# Fitting a nanobody to a RelE/StbE family toxin

The target is a bacterial RelE/StbE family toxin, the toxic half of a toxin–antitoxin addiction module.

Target sequence: MTVVYLESARKQLKRLDNSIRRRILDYMDEVAQLKNPESRGKMLVGKLHGFWRYRVGDYRILCRINDKALVITVIKLGHRSAVYNA

Starting nanobody: QVQLQESGGGLVQAGGSLRLSCAASGSIYSILMMGWYRQAPGKEREFVATIYFDGITNYADSVKGRFTISRDNAKNTVYLQMNSLKPEDTAVYYCAVLAELDDDPDSLYAYWGQGTQVTVSS

Modelled complex:
Amino acid sequence: MTVVYLESARKQLKRLDNSIRRRILDYMDEVAQLKNPESRGKMLVGKLHGFWRYRVGDYRILCRINDKALVITVIKLGHRSAVYNA
Amino acid sequence: QVQLQESGGGLVQAGGSLRLSCAASGSIYSILMMGWYRQAPGKEREFVATIYFDGITNYADSVKGRFTISRDNAKNTVYLQMNSLKPEDTAVYYCAVLAELDDDPDSLYAYWGQGTQVTVSS
Repeated sequence: MTVVYLESARKQLKRLDNSIRRRILDYMDEVAQLKNPESRGKMLVGKLHGFWRYRVGDYRILCRINDKALVITVIKLGHRSAVYNA
Repeated sequence: QVQLQESGGGLVQAGGSLRLSCAASGSIYSILMMGWYRQAPGKEREFVATIYFDGITNYADSVKGRFTISRDNAKNTVYLQMNSLKPEDTAVYYCAVLAELDDDPDSLYAYWGQGTQVTVSS
């Protein structure tokens, strides 16, 4: 699959230290190469139905997975306490 | 803040149709998802249909083929066309929106409408 970052997620990445930014980028690239990218993530329910979450250290990565287009879209990322206000 | 305005509910005979609308307004940076959930008396709120920013739609099995979700991005409005209504479709229907706001684009906010009653008589 191809990884795409929404503009708000790209802005969040730019504010991170180089080391954590690289870990997140490398992690998402690795996930996208899996036969089943969903295996490394958690499907969200309720208000976030149809979205997926990944973890890299204390960071959470909120994604949309489009199996038809073969695209993983990163919507948001950040420290675990800052990702959800729902 | 985001305000949701729902409309289109009411009383209809089985086999009839209704169209629900939900307009989102406020300081919205982007809308990631709009959708509909429903809650019948004495039951948990259940998923009905969603439309995502990537254009993909998703439906509960119980409504697939009878309900159609659509959106008007210029109006930030989601619609639910409900055809071939059954008494089992009787519920309060809630609009749900997942959005980024202008003043806090780093966070993701979920909003619910107040609900609109749909009653399908046999």

The site spans the target's N-terminal helix, several strands, the loop around His49 and the C-terminal tail. The nanobody meets it mainly through its binding loops, CDR1, CDR2 and CDR3, and residues are numbered sequentially along each chain.

Every structure and binding outcome here comes from computation rather than experiment. Each candidate applies substitutions to the working design, the best nanobody up to that point.

## The target's strands and tail

Is a candidate with Ile56Thr, Ser107Asp and Tyr109His an upgrade or a downgrade? A large predicted downgrade. In the starting design, Ile56 in CDR2 rests against target Asn66, while Ser107 and Tyr109 in CDR3 meet target Asn85, the serine through a hydrogen bond. The candidate has no reliable docked position. All three replacements are more polar, but their effects cannot be separated.

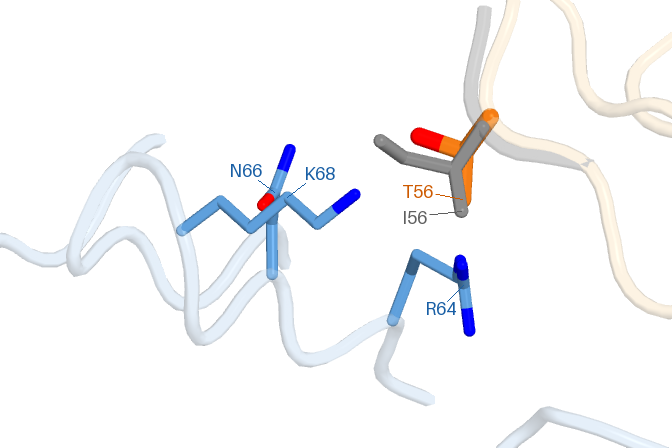
Ile56Thr overlaid on the earlier pose near target Arg64, Asn66 and Lys68, with the old side chain gray, the new one orange and target residues blue. Throughout, dashed lines are the polar contacts of just the one model drawn; the text counts only contacts that most of the models share.

Do Tyr29Phe, Leu32Arg and Leu108Ile make a stronger binder, a weaker one, or no change? A much weaker one, by prediction. In CDR1, Tyr29 only grazes target Glu7 and Lys11, and Leu32 lies against target Ile75. Leu108 in CDR3 touches target Lys76 and pairs its backbone with that of Asn85. The new binding mode is uncertain, though placing a charged arginine against greasy Ile75 is a plausible cost.

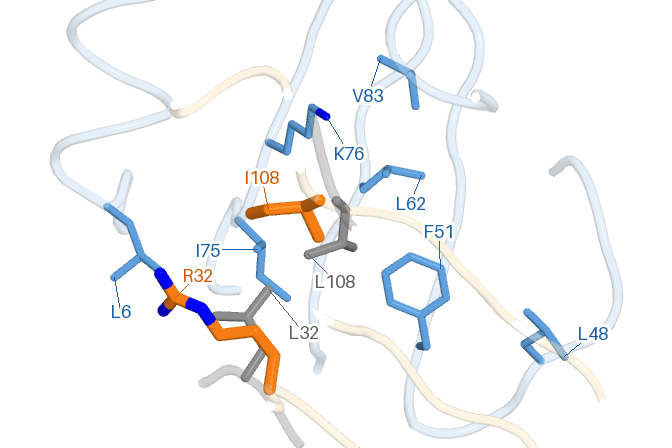
Leu108Ile and Leu32Arg, with target residues including Phe51, Ile75 and Lys76.

Does combining Tyr52Trp, Ile56Glu and Pro105Phe enhance affinity, reduce it or leave it alone? It sharply reduces predicted affinity. Tyr52 in CDR2 hydrogen-bonds to the backbone of target His49 and lies across Gly50, Phe51 and Arg64. Pro105 in CDR3 bonds to target Lys76 through its backbone. No dependable complex emerges. Tryptophan lacks tyrosine's hydroxyl, losing proline may loosen the loop, and glutamate adds charge beside target Asn66.

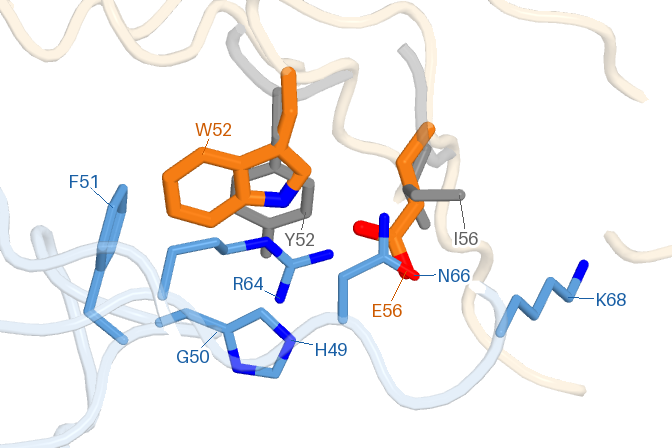
Tyr52Trp and Ile56Glu overlaid on the earlier pose, near target His49, Phe51, Arg64 and Asn66.

With Tyr52Ile and Ser107Val, would binding stay the same? No, it is predicted to fall a long way. Each substitution replaces a hydroxyl-bearing side chain with a branched hydrocarbon, which cannot supply the hydrogen bond to target His49 or Asn85. That may be the trouble, although the candidate's placement is too uncertain to tell.

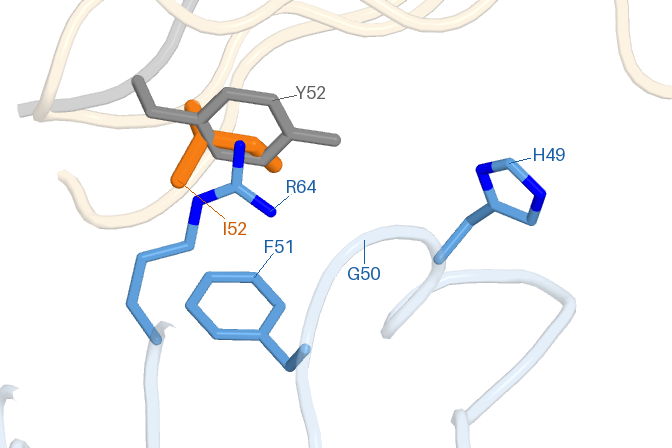
Tyr52Ile beside target His49, Gly50, Phe51 and Arg64.

Does a nanobody carrying Tyr52Leu, Ile56Arg and Asp106Gly hold on more tightly or more loosely? Far more loosely in the model, with no trustworthy fit. Asp106 in CDR3 forms a salt bridge with Arg15 on the target's helix, and glycine cannot. Leucine gives up the ring and hydroxyl at position 52, while Arg56 may bring positive charge near target Arg64.

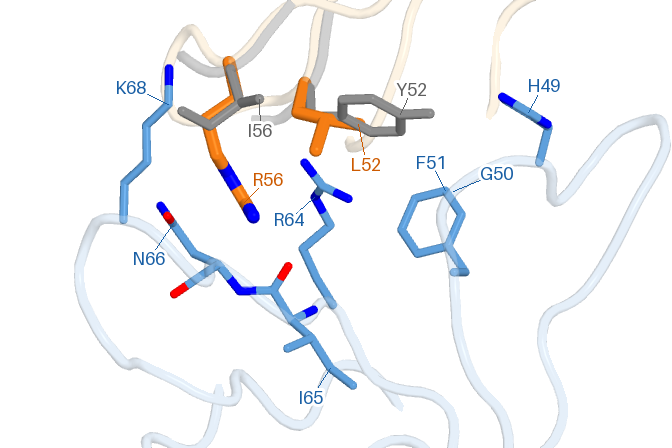
Tyr52Leu and Ile56Arg overlaid on the earlier pose, near target His49, Phe51, Arg64 and Asn66.

Should a candidate with Ile56Val and Ala110Tyr be a priority to make? Yes, predicted binding rises greatly, and it becomes the working design. Val56 touches target Arg64, where isoleucine touched Asn66. In CDR3, Ala110 met target Lys47 and Ala86, whereas Tyr110 settles against Lys47 alone. The nanobody's framework Phe47 also loses touch with target His49. An aromatic ring suits lysine's long hydrocarbon stem and may explain the gain, but neither substitution is tested alone.

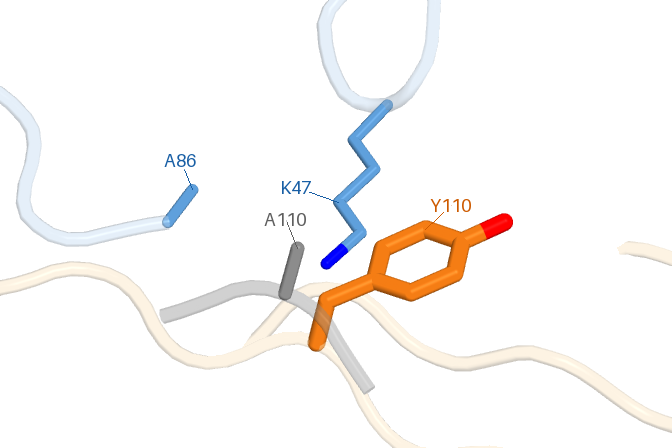
Ala110Tyr beside target Lys47 and Ala86.

## The helix and the Lys47–His49 loop

Is adding Tyr29Phe and Tyr52Met a step up or a step down? A long step down, by prediction. In the working design, Tyr29 now hydrogen-bonds to target Glu7, and phenylalanine keeps the contact without the bond. Met52 likewise still covers target Gly50, Phe51 and Arg64 but loses the bond to the His49 backbone. Covering the same residues seems to be insufficient, though either change could be responsible.

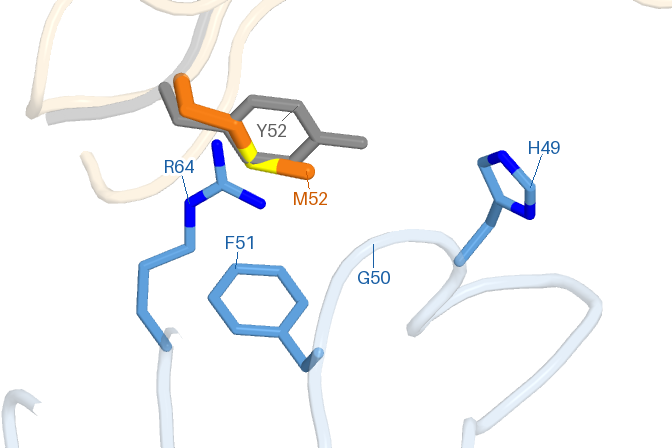
Tyr52Met beside target His49, Gly50, Phe51 and Arg64.

Where do Thr50Ile, Asp54Asn and Glu100Asn land: stronger, weaker or unchanged? Much weaker in the calculation, which cannot place the nanobody with confidence. Thr50 in CDR2 has no lasting contact, but its neighbor Asp54 forms a salt bridge with target Arg64. Glu100 in CDR3 forms another with target Lys76 and hydrogen-bonds to Ser8. Neutralizing both acids probably costs attraction to this positively charged surface.

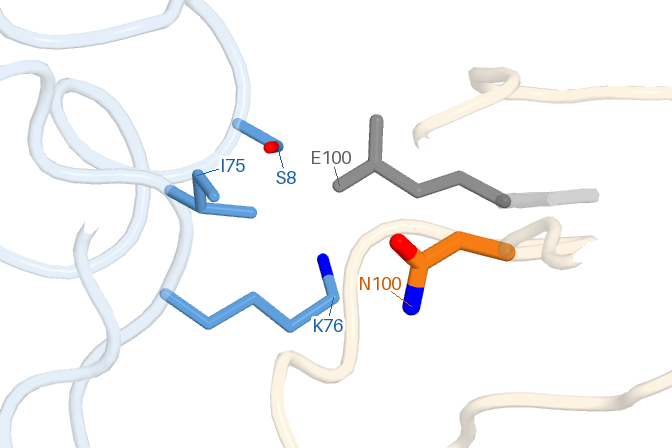
Glu100Asn overlaid on the earlier pose, near target Ser8, Ile75 and Lys76.

What do Tyr29His, Asp54Gly and Val56Ala do to affinity? They reduce it heavily, according to the model. Asp54 and Val56 both lie against target Arg64, so shrinking them removes a countercharge and some hydrocarbon surface. Histidine may also fall short of target Glu7. These explanations remain guesses, since no clear binding mode is found.

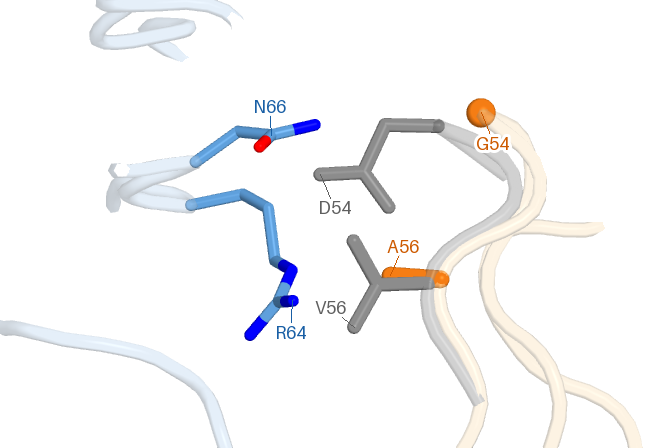
Asp54Gly and Val56Ala overlaid on the earlier pose, near target Arg64 and Asn66.

If Tyr29Met and Tyr110Asn were the only differences, would binding hold steady? No, it is expected to drop steeply. Met29 loses the bond to target Glu7 and merely brushes Ser8 and Lys11. Asn110 still touches target Lys47, but offers a small amide in place of a broad ring, which may matter. Elsewhere, the nanobody's Met33 gains contact with target His49, and Glu100 sits less closely against Lys76.

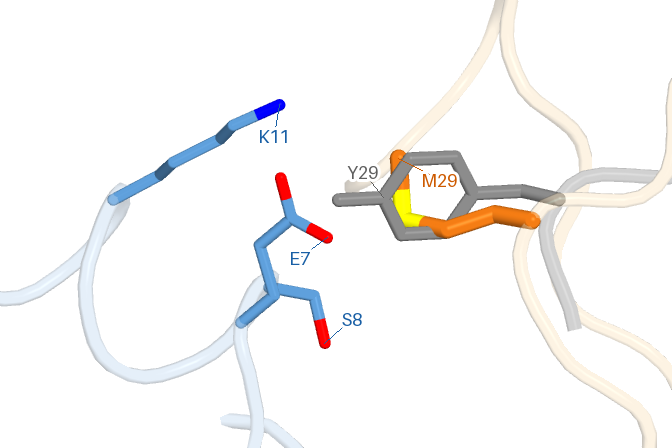
Tyr29Met near target Glu7, Ser8 and Lys11.

Is the grip tighter or looser with Tyr52Val, Asp54Thr and Leu108Ile? Much looser by prediction, and the docking is unresolved. Valine cannot reproduce the bond to target His49, and threonine has no charge for Arg64. Leu108, which now touches target Lys76 and pairs its backbone with Ala86, changes shape as well. The two lost CDR2 interactions offer a likely explanation.

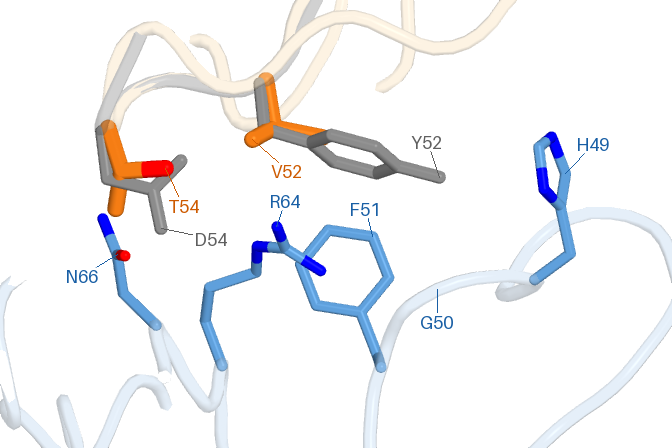
Tyr52Val and Asp54Thr overlaid on the earlier pose, near target His49, Phe51 and Arg64.

Do Leu98Trp and Ser107Thr deserve priority? No, modelled binding falls sharply. Leu98 in CDR3 nestles against target Leu48 and Phe51. Tryptophan keeps Leu48 and loses Phe51, reaching instead to Ala86 and to Lys47, whose backbone it hydrogen-bonds. Thr107 meets target Asn85 more firmly than serine did, and Asp106 gains a backbone bond to Lys76, while Glu100 loses its snug fit there. The new contacts apparently do not make up for the ones disturbed.

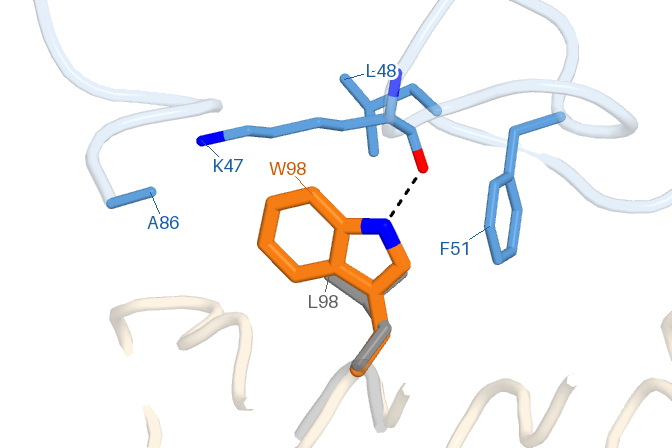
Leu98Trp among target Lys47, Leu48, Phe51 and Ala86.

Do Tyr29Ser, Ser30Arg and Thr50Arg amount to an upgrade or a downgrade? A clear predicted upgrade, and all three enter the working design. Ser29 gives up the bond to target Glu7, but positions 30 and 50, previously without lasting contacts, now reach the target. Arg30 lies against Leu6, and Arg50 both touches and hydrogen-bonds to His49. Arginine's length probably bridges gaps that serine and threonine could not, though the credit cannot be divided. The Glu7 bond is dispensable, at least in this combination.

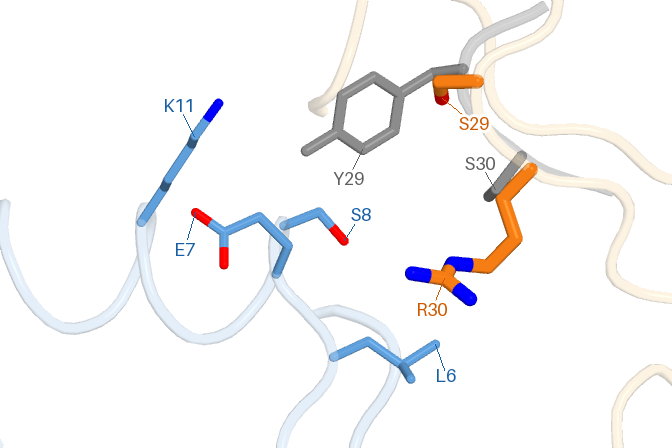
Tyr29Ser and Ser30Arg near target Leu6, Glu7, Ser8 and Lys11.

## The Phe51–Arg64 surface and its surroundings

Is the candidate with Tyr52Ile, Asp106Phe and Tyr109Arg stronger, weaker or no different? Far weaker in the prediction. Ile52 retains only target Arg64, losing His49, Gly50 and Phe51. Phe106 trades a salt bridge to target Arg15 and a hydrogen bond to Gln12 for contact with Arg60 and Val83, and Arg109 loses a faint touch on Asn85. Pro105 also drops its bond to target Lys76. Although Asp54 gains a bond to target Asn66, the losses across both loops seem to dominate.

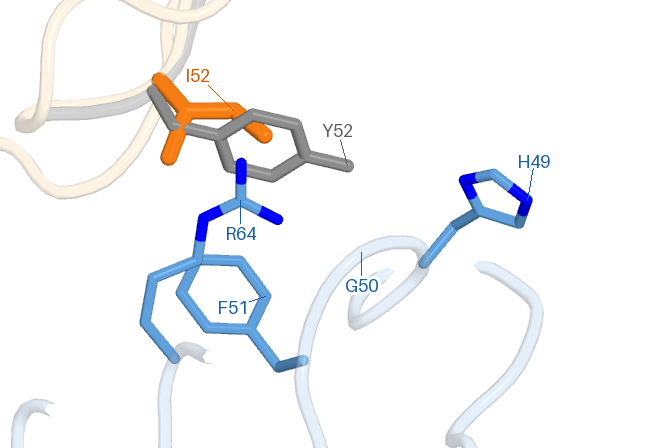
Tyr52Ile with target His49, Gly50, Phe51 and Arg64.

Do Leu32Ile, Tyr52Phe and Leu108Gln raise affinity, lower it or leave it level? They lower computed affinity greatly, leaving the pose in doubt. Leu32 now sits against target Phe51 and Ile75, and Leu108 against Lys76 and Tyr84. Phenylalanine removes just the hydroxyl at position 52, which suggests that the His49 bond matters. Reshaping one leucine and making the other polar could also hurt.

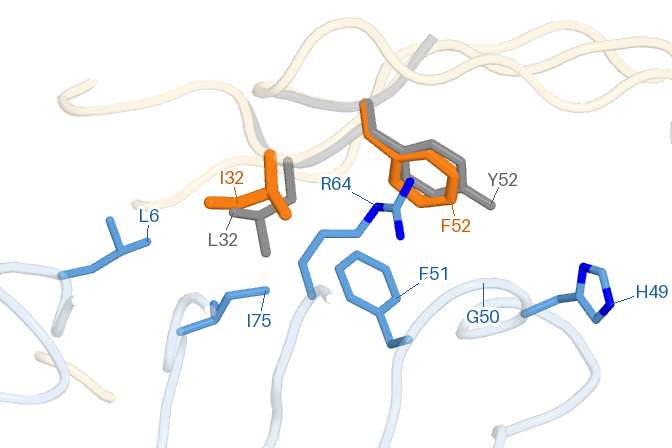
Tyr52Phe and Leu32Ile, with target residues including His49, Phe51, Arg64 and Ile75.

Would binding be unchanged by Met33Tyr and Tyr52Gly? No, it is predicted to decline severely. Met33 in CDR1 only skims target Lys47 and Phe51, while glycine removes the whole side chain that spans His49 to Arg64. With no credible complex, nothing suggests that a ring at position 33 can stand in for the one at 52.

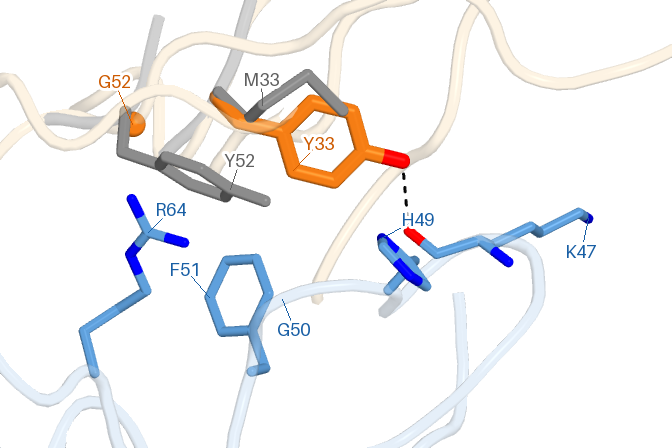
Met33Tyr and Tyr52Gly near target Lys47, His49, Phe51 and Arg64.

Do Arg50Lys, Tyr52Phe and Asp54Arg tighten the hold or loosen it? They loosen it considerably in the model, and no settled arrangement appears. The first two alter both of the side chains that hydrogen-bond firmly to target His49. The third puts a positive charge opposite target Arg64, probably turning attraction into repulsion.

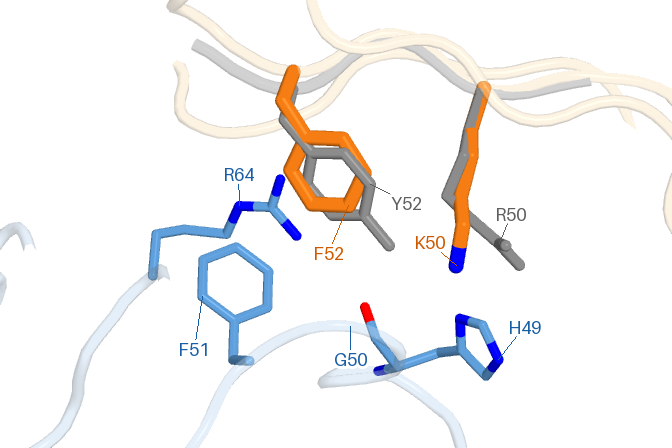
Tyr52Phe and Arg50Lys overlaid on the earlier pose, near target His49, Gly50, Phe51 and Arg64.

Is there a case for prioritizing Arg30Tyr, Ser107Asn and Tyr110Phe? No particular case: predicted binding is about the same, and the working design stays. Tyr30 meets target Leu6 as arginine did, Asn107 remains just within reach of Lys76 and Asn85, and Phe110 keeps Lys47. Asp54 gains a bond to target Asn66, while the nanobody's Phe53 loses Leu6. Unless effects cancel, positions 30 and 110 seem to need contact surface more than a charge or hydroxyl.

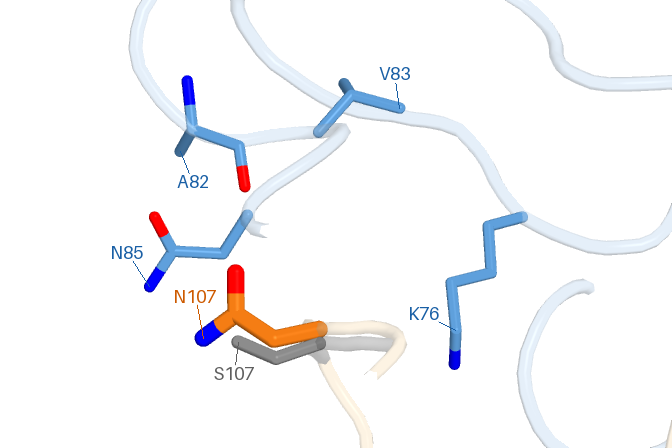
Ser107Asn near target Lys76, Ala82, Val83 and Asn85.

Are Tyr52Asn and Asn58Lys an upgrade or a downgrade? A large predicted downgrade, without a convincing docked structure. Asparagine can form hydrogen bonds, but it lacks the reach and flat face that tyrosine presents to target His49, Gly50 and Phe51. That loss seems the likelier cause, since Asn58 in CDR2 has only a marginal contact with His49, though lysine's added charge could contribute.

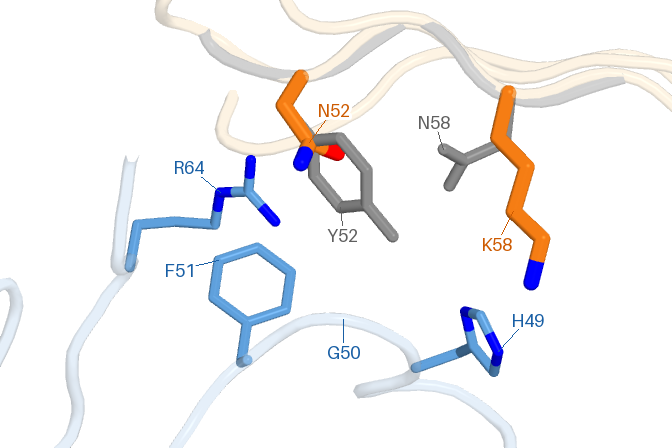
Tyr52Asn and Asn58Lys overlaid on the earlier pose, near target His49, Gly50, Phe51 and Arg64.

## The whole interface

The best design carries Tyr29Ser, Ser30Arg, Thr50Arg, Ile56Val and Ala110Tyr. It is predicted to bind far better than the starting nanobody, with a confidently modelled interface.

Final nanobody: QVQLQESGGGLVQAGGSLRLSCAASGSISRILMMGWYRQAPGKEREFVARIYFDGVTNYADSVKGRFTISRDNAKNTVYLQMNSLKPEDTAVYYCAVLAELDDDPDSLYYYWGQGTQVTVSS

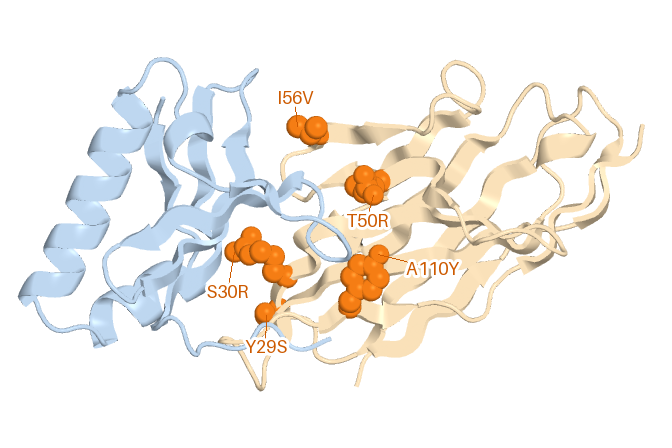
The final complex, with the target pale blue, the nanobody pale orange and side chains that differ from the start shown as orange spheres.

The predictions favor tyrosine at nanobody position 52, bonding to the target's His49 backbone while covering Gly50, Phe51 and Arg64. Every candidate that replaces it fares far worse, though each also carries other substitutions. They also favor acids facing the target's positive charges: Asp54 at Arg64, Glu100 at Lys76 and Asp106 at Arg15.

Hydrophobic side chains fill in the rest. The nanobody's Leu32, Phe53 and Leu98 cover the target's Leu6, Leu48, Phe51 and Ile75 between them, and Leu108 meets Lys76 and Tyr84. The favored additions are arginine at 50 reaching His49, a large side chain at 30 against Leu6, and an aromatic ring at 110 against Lys47.

The models argue against removing or reversing those acidic charges, shrinking position 52 or dropping its hydroxyl, and putting polar or much bulkier residues in place of the contacting leucines.